The target is a DUF1540 domain-containing protein from Micrococcales: MPVSIGLPIVSSCSVESCGYNHDGCHAGAISVGGAHGACHTFVDTESKGGADATAAVGACSLEECQHNENLMCTADSIAVGGSTDVADCLTFAARV

The starting design is a 73-residue minibinder: HIRIRRVGDHIDVEVVNPKRGRHVWFVLVVKKGRYRLVIVPNGRSNKALLYVLKSKREGLRIIRKLIKEILSQ

Co-folded model of the target and the binder:
Amino acid sequence: MPVSIGLPIVSSCSVESCGYNHDGCHAGAISVGGAHGACHTFVDTESKGGADATAAVGACSLEECQHNENLMCTADSIAVGGSTDVADCLTFAARV
Amino acid sequence: HIRIRRVGDHIDVEVVNPKRGRHVWFVLVVKKGRYRLVIVPNGRSNKALLYVLKSKREGLRIIRKLIKEILSQ
């Protein structure tokens, strides 16, 4: 039986080359992982697409983040950025 | 149409049925014996569904079943 939940949103994304980024991220749900909190959902394409809504954080496998609980993000929102073709979670916070 | 992407510990599935106005996102994350499937219908982050699963196979079964329902008329 699934549980109904609210997910954090992606409040901003500075990676302009991503096909989901047009006035903010429009991927329906992003995946965050890797050693640096990379957005696995990033796609380098000129065609813009996605859902008609601000993106949510679907899951995060970077368990070193203090916001991570059981592969889910508990932050209120996240920001994604880095450089031209680098899309990392900028909200990452190491556990204390 | 269906887009499937496997990166690291994640399997992401995007399913679009433009005839029915459906755009559903699935994120299946598998790490160290933990299995979570998150479903976001039509970008509605406040109406997401979380499955806590016992296997990857169970997650893929749910995804395949729901894809059929999303793509049907």

The binder lays a five-stranded sheet against the target. Its fifth strand pairs with target V3 and I5, its middle strands cover target A29, G58, A59 and L71, and its first two strands meet target Y20, S31, H40 and S61. All structures here are computed, and each effect reflects how a predicted interface scores, with nothing measured.

What does G to N at binder position 43 do? This loop glycine only grazes target A51, A53 and T54.

Result: The edit is predicted to be neutral, so the starting design remains the running best. N43 brushes target A53 and T54, probably too lightly to matter.

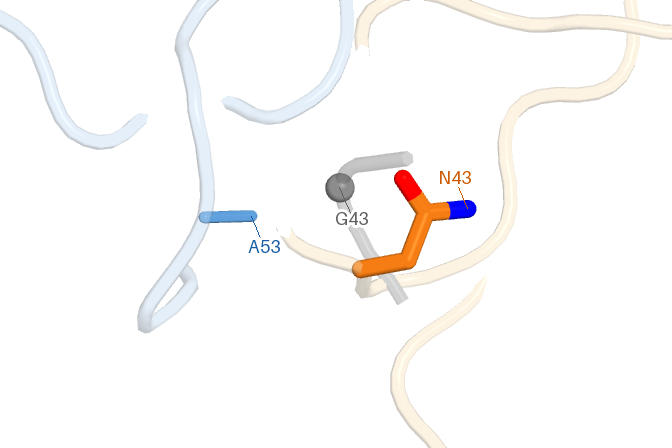
G to N at position 43 near target A53, with the old binder overlaid on the new pose, the old side chain gray, the new one orange and target residues blue. Each close-up shows one of several predicted models, with close polar atoms joined by dashes; the discussion ignores those that don't recur across predictions.

How does K to R at position 47 fare? The lysine, in a binder loop, has only glancing contact with target I5.

Result: This mutant scores level with the running best and is set aside. Arginine keeps both the positive charge and the marginal contact.

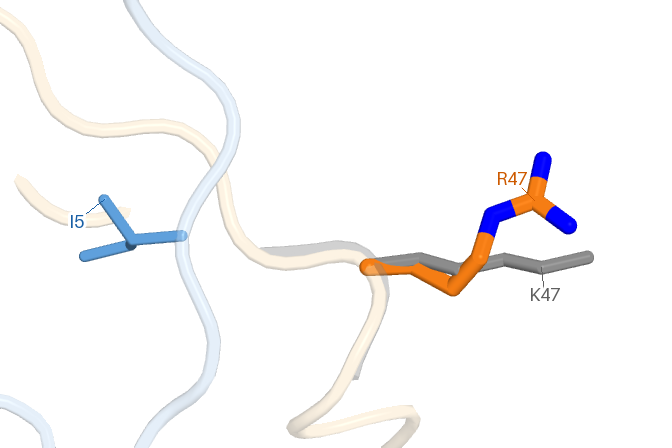
K to R at position 47, beside target I5.

What follows from A to M at position 48? This fifth-strand alanine pairs backbones with target I5 and rests against target I5 and L7.

Result: The prediction is neutral, and alanine stays. M48 has the same partners, and backbone pairing presumably depends little on side-chain length here.

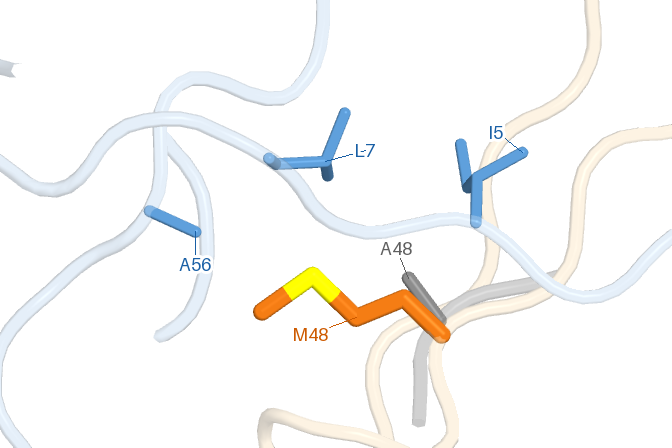
A to M at position 48, with target I5, L7 and A56.

What about K to W at position 31? The third-strand lysine forms a salt bridge with target E63, hydrogen bonds to the backbone of target S61 and touches target L71.

Result: The score is about unchanged, and lysine is retained. W31 lies against target S61 and L71 and hydrogen bonds to target E63, so its ring NH may stand in for the charge.

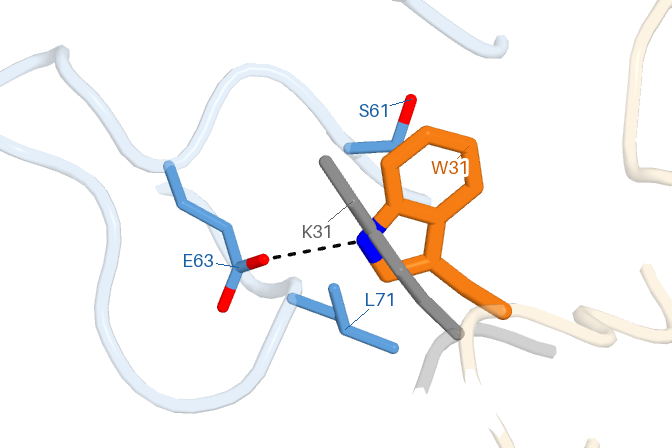
K to W at position 31, with target S61, E63 and L71.

How do R to Q at position 36 and L to I at position 50 act together? Binder R36, in the fourth strand, leans on target L71; binder L50, in the fifth, pairs with target V3 and contacts target I5.

Result: The pair scores below the running best and is dropped. Q36 trades target L71 for M72, while I50 keeps the old contacts and also reaches target M72. Binder H10 loses some contacts too, and neither edit can be singled out.

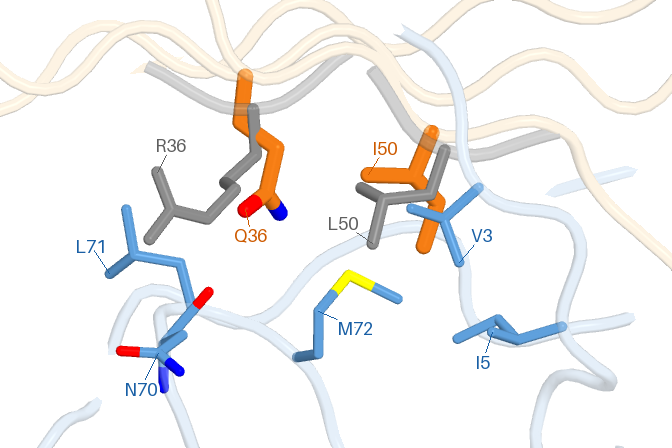
R to Q at position 36 and L to I at position 50, with target V3, I5, L71 and M72.

What happens with V to I at position 38? The fourth-strand valine sits against target L7, G58 and M72.

Result: It is predicted to be neutral and is not kept. I38 holds target L7 and G58, while contact with target M72 passes to binder L50, suggesting a roughly even exchange of nonpolar packing.

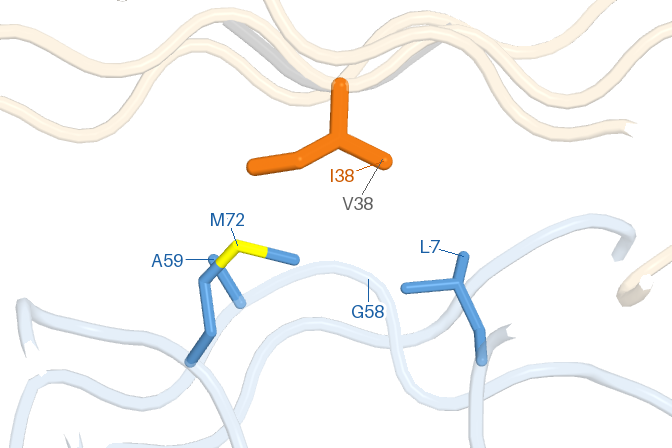
V to I at position 38, with target L7, G58, A59 and M72.

What comes of V to L at position 7 with E to F at position 14? Binder V7, in the first strand, touches target H40, and binder E14, in the second, hydrogen bonds to target Y20.

Result: The combination is predicted to be deleterious and is discarded. L7 of the binder still meets target H40, but F14 only skims target Y20, and binder H23 leaves target G50. Either edit could be responsible.

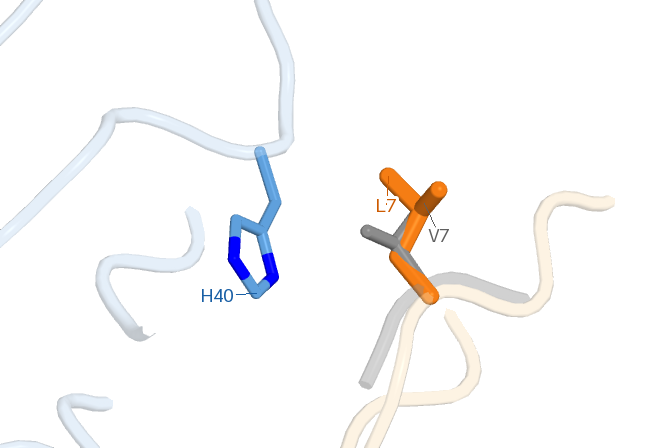
V to L at position 7, beside target H40.

Does R to L at position 3 matter? This first-strand arginine hardly reaches target Y20.

Result: The mutant scores much like the running best, which stands. Leucine is just as peripheral, which may be why removing the charge makes little difference.

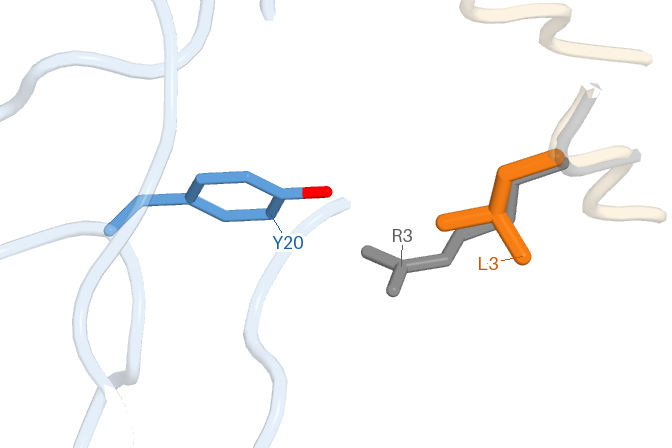
R to L at position 3, near target Y20.

What is the effect of V to I at position 29 plus S to D at position 45? Binder V29, in the third strand, covers target A59 and L71; the loop serine pairs backbones with target L7 and touches target A56.

Result: Together they are predicted to be neutral, and neither is adopted. I29 extends to target S61, while D45 makes no lasting contact. Binder N46 takes over the backbone bond to target L7, perhaps compensating.

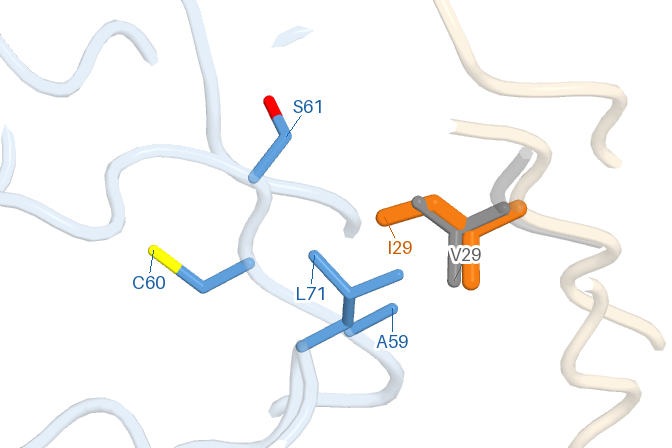
V to I at position 29, with target A59, C60, S61 and L71.

How does H to F at position 10 turn out? The second-strand histidine nestles among target S31, H40, A59, C60 and S61, hydrogen bonding to both serines and the backbone of target V32.

Result: This mutant scores above the running best and replaces it. F10 gives up the hydrogen bonds but keeps the packing and extends it to target V32, while binder D9 gains a hydrogen bond to target S61. The pocket seems to suit a nonpolar ring better than a polar one.

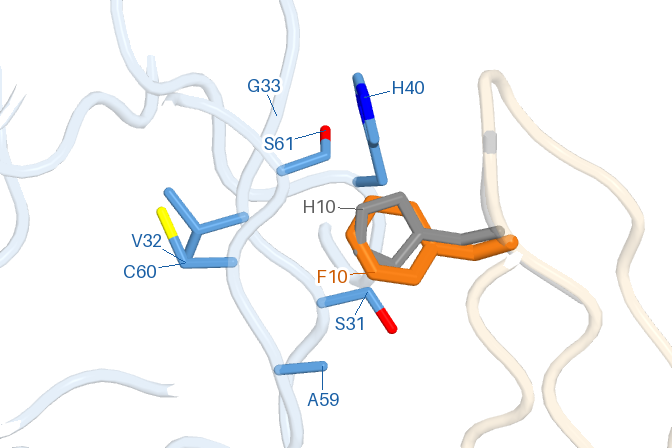
H to F at position 10, amid target S31, V32, H40, A59, C60 and S61.

What if R to Q at position 5 accompanies V to I at position 29? The first-strand arginine hydrogen bonds to the backbone of target H40, T41 and F42, and the valine lies on target A59 and L71.

Result: The score barely moves, so both edits are left behind. Q5 keeps only the bond to target H40, and I29 again reaches target S61. Either the arginine's other bonds count for little or the edits offset each other.

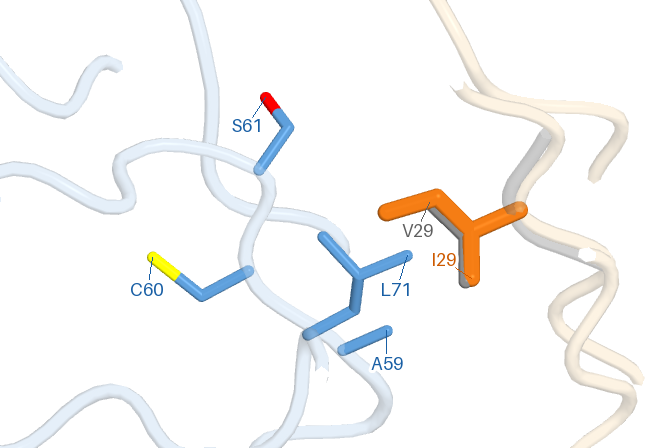
V to I at position 29, with target A59, C60, S61 and L71.

What does N to S at position 46 bring? This loop asparagine lightly brushes target I5 and G6.

Result: The edit is predicted to be beneficial and joins the running best. S46 is equally marginal, so its own contacts do not explain the gain. Binder S45 and A48 gain packing against target L7 and I5, respectively, hinting that the smaller residue lets the loop settle.

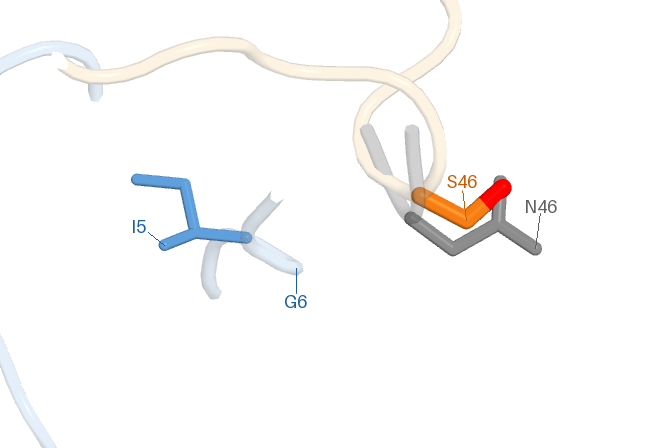
N to S at position 46, beside target I5 and G6.

How do G to E at position 8 and V to I at position 16 perform? Neither the loop glycine nor the second-strand valine makes consistent contact with the target.

Result: Scoring above the running best, this mutant carries both edits forward. E8 lies against target H40 and hydrogen bonds to it and to the backbone of target G34, while I16 stays off the interface. The glutamate is the likelier contributor, though it is not tested alone.

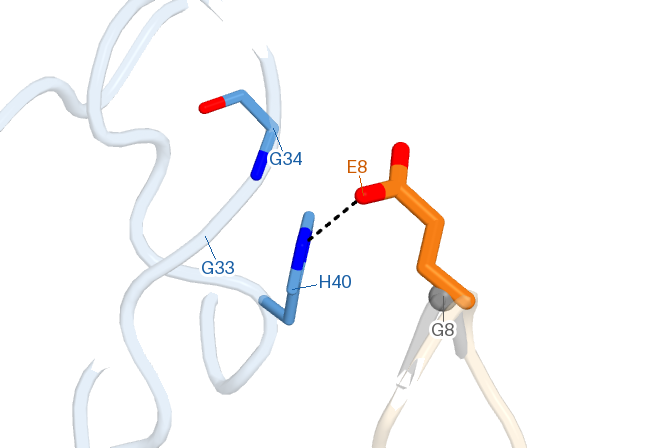
G to E at position 8, with target G33, G34 and H40.

And V to L at position 40? The binder's fourth-strand valine rests on target A29.

Result: Leucine is predicted to be deleterious, so valine stays. L40 reaches target L7 as well as A29, but binder S45 loses target A56. The longer side chain may crowd the neighbouring loop.

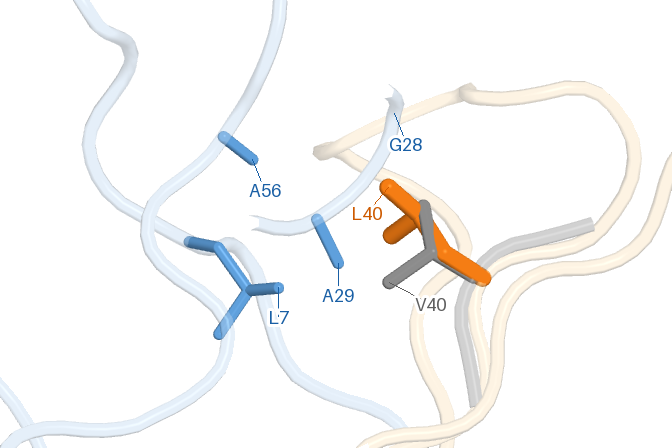
V to L at position 40, with target L7, G28, A29 and A56.

Where do E to D at position 14 and A to K at position 48 lead? The glutamate hydrogen bonds to target Y20; the alanine pairs with target I5 and touches target I5 and L7.

Result: The mutant scores on a par with the running best and is passed over. D14 loses the bond to target Y20, but binder R3 forms one, possibly making up for it. K48 preserves the backbone pairing and lies along target L7 and A56.

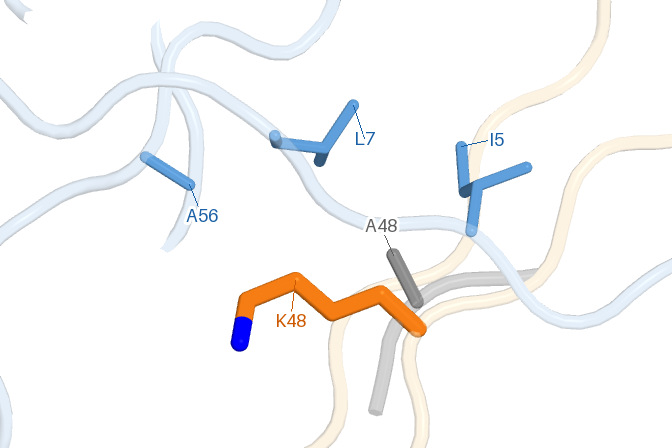
A to K at position 48, with target I5, L7 and A56.

What changes with D to N at position 9? This second-strand aspartate touches target S61 and hydrogen bonds to it.

Result: The predicted effect is neutral, and aspartate remains. N9 makes the same contacts, suggesting that the serine needs no charged partner.

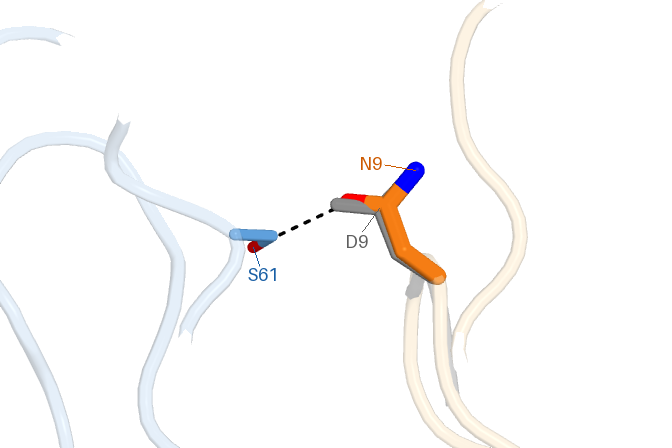
D to N at position 9, beside target S61.

How about K to I at position 31? In the running best, the lysine bonds to target E63 and the backbone of target S61, and leans on target L71.

Result: This mutant scores far below the running best and is rejected. I31 retains only target L71, while binder D9 and V29 lose target S61 and A59, respectively. Unlike lysine or tryptophan, isoleucine cannot offer target E63 a side-chain hydrogen bond, a likely reason for the drop.

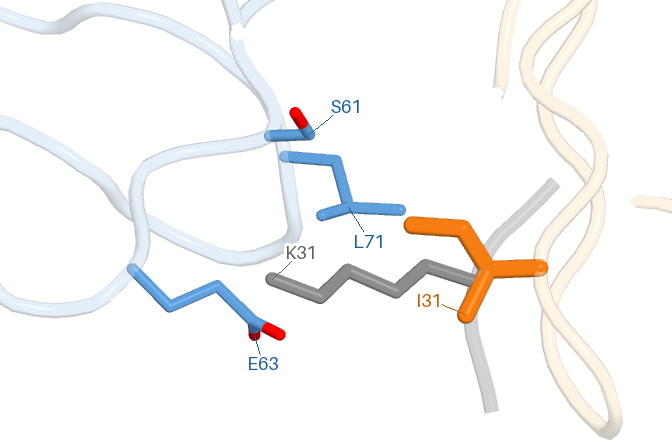
K to I at position 31, with target S61, E63 and L71.

What does R to T at position 36 do? The arginine lies against target L71.

Result: Threonine is predicted to be deleterious and is not kept. T36 has no persistent target contact, and binder V29 loses target A59. Arginine's length may help support this patch, consistent with the earlier glutamine mutant, although its contact with target L71 also lapses in some neutral mutants.

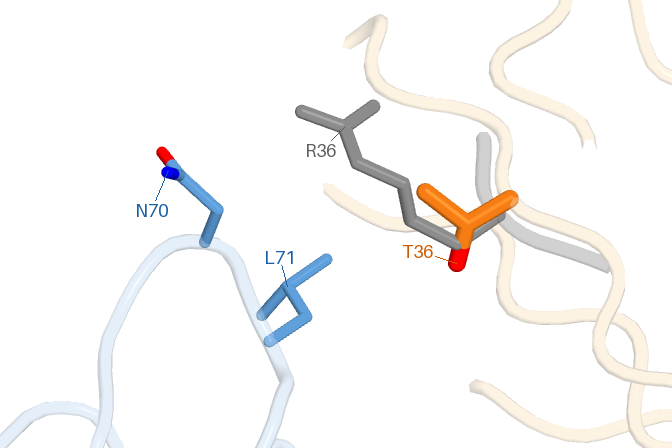
R to T at position 36, near target N70 and L71.

The overall best design carries G to E at position 8, H to F at position 10, V to I at position 16 and N to S at position 46. It scores far above the start, with a confidently predicted interface: HIRIRRVEDFIDVEVINPKRGRHVWFVLVVKKGRYRLVIVPNGRSSKALLYVLKSKREGLRIIRKLIKEILSQ

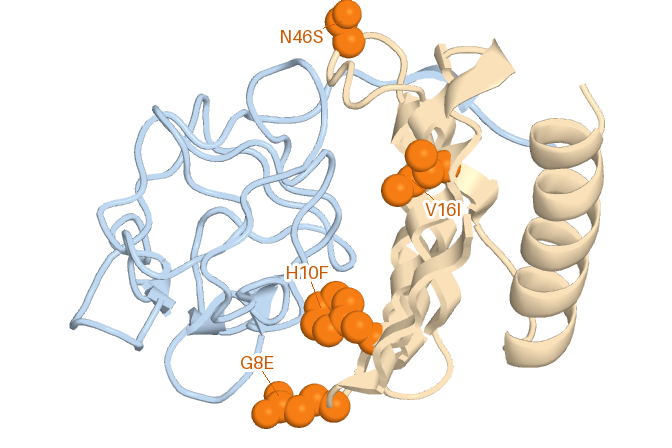
The final complex, with the target pale blue, the binder pale orange and side chains that differ from the start as orange spheres.

What, then, does this target want? The predictions favor a sheet whose edge pairs with target V3 and I5 through binder positions 50 and 48, with latitude in the side chain at 48. They favor phenylalanine at binder position 10, in the pocket around target V32, H40 and A59, and probably glutamate at 8, reaching target G34 and H40. Binder position 31 appears to need a long hydrogen-bond donor for target E63, position 9 accepts aspartate or asparagine against target S61, and serine is preferred to asparagine at 46.

Across the middle of the sheet, the predictions favor compact nonpolar residues at binder positions 29, 38 and 40, and arginine at 36 beside target L71. They argue most strongly against isoleucine at 31, and also against threonine at 36, leucine at 40, and the pairings of Q36 with I50 and L7 with F14 in the binder.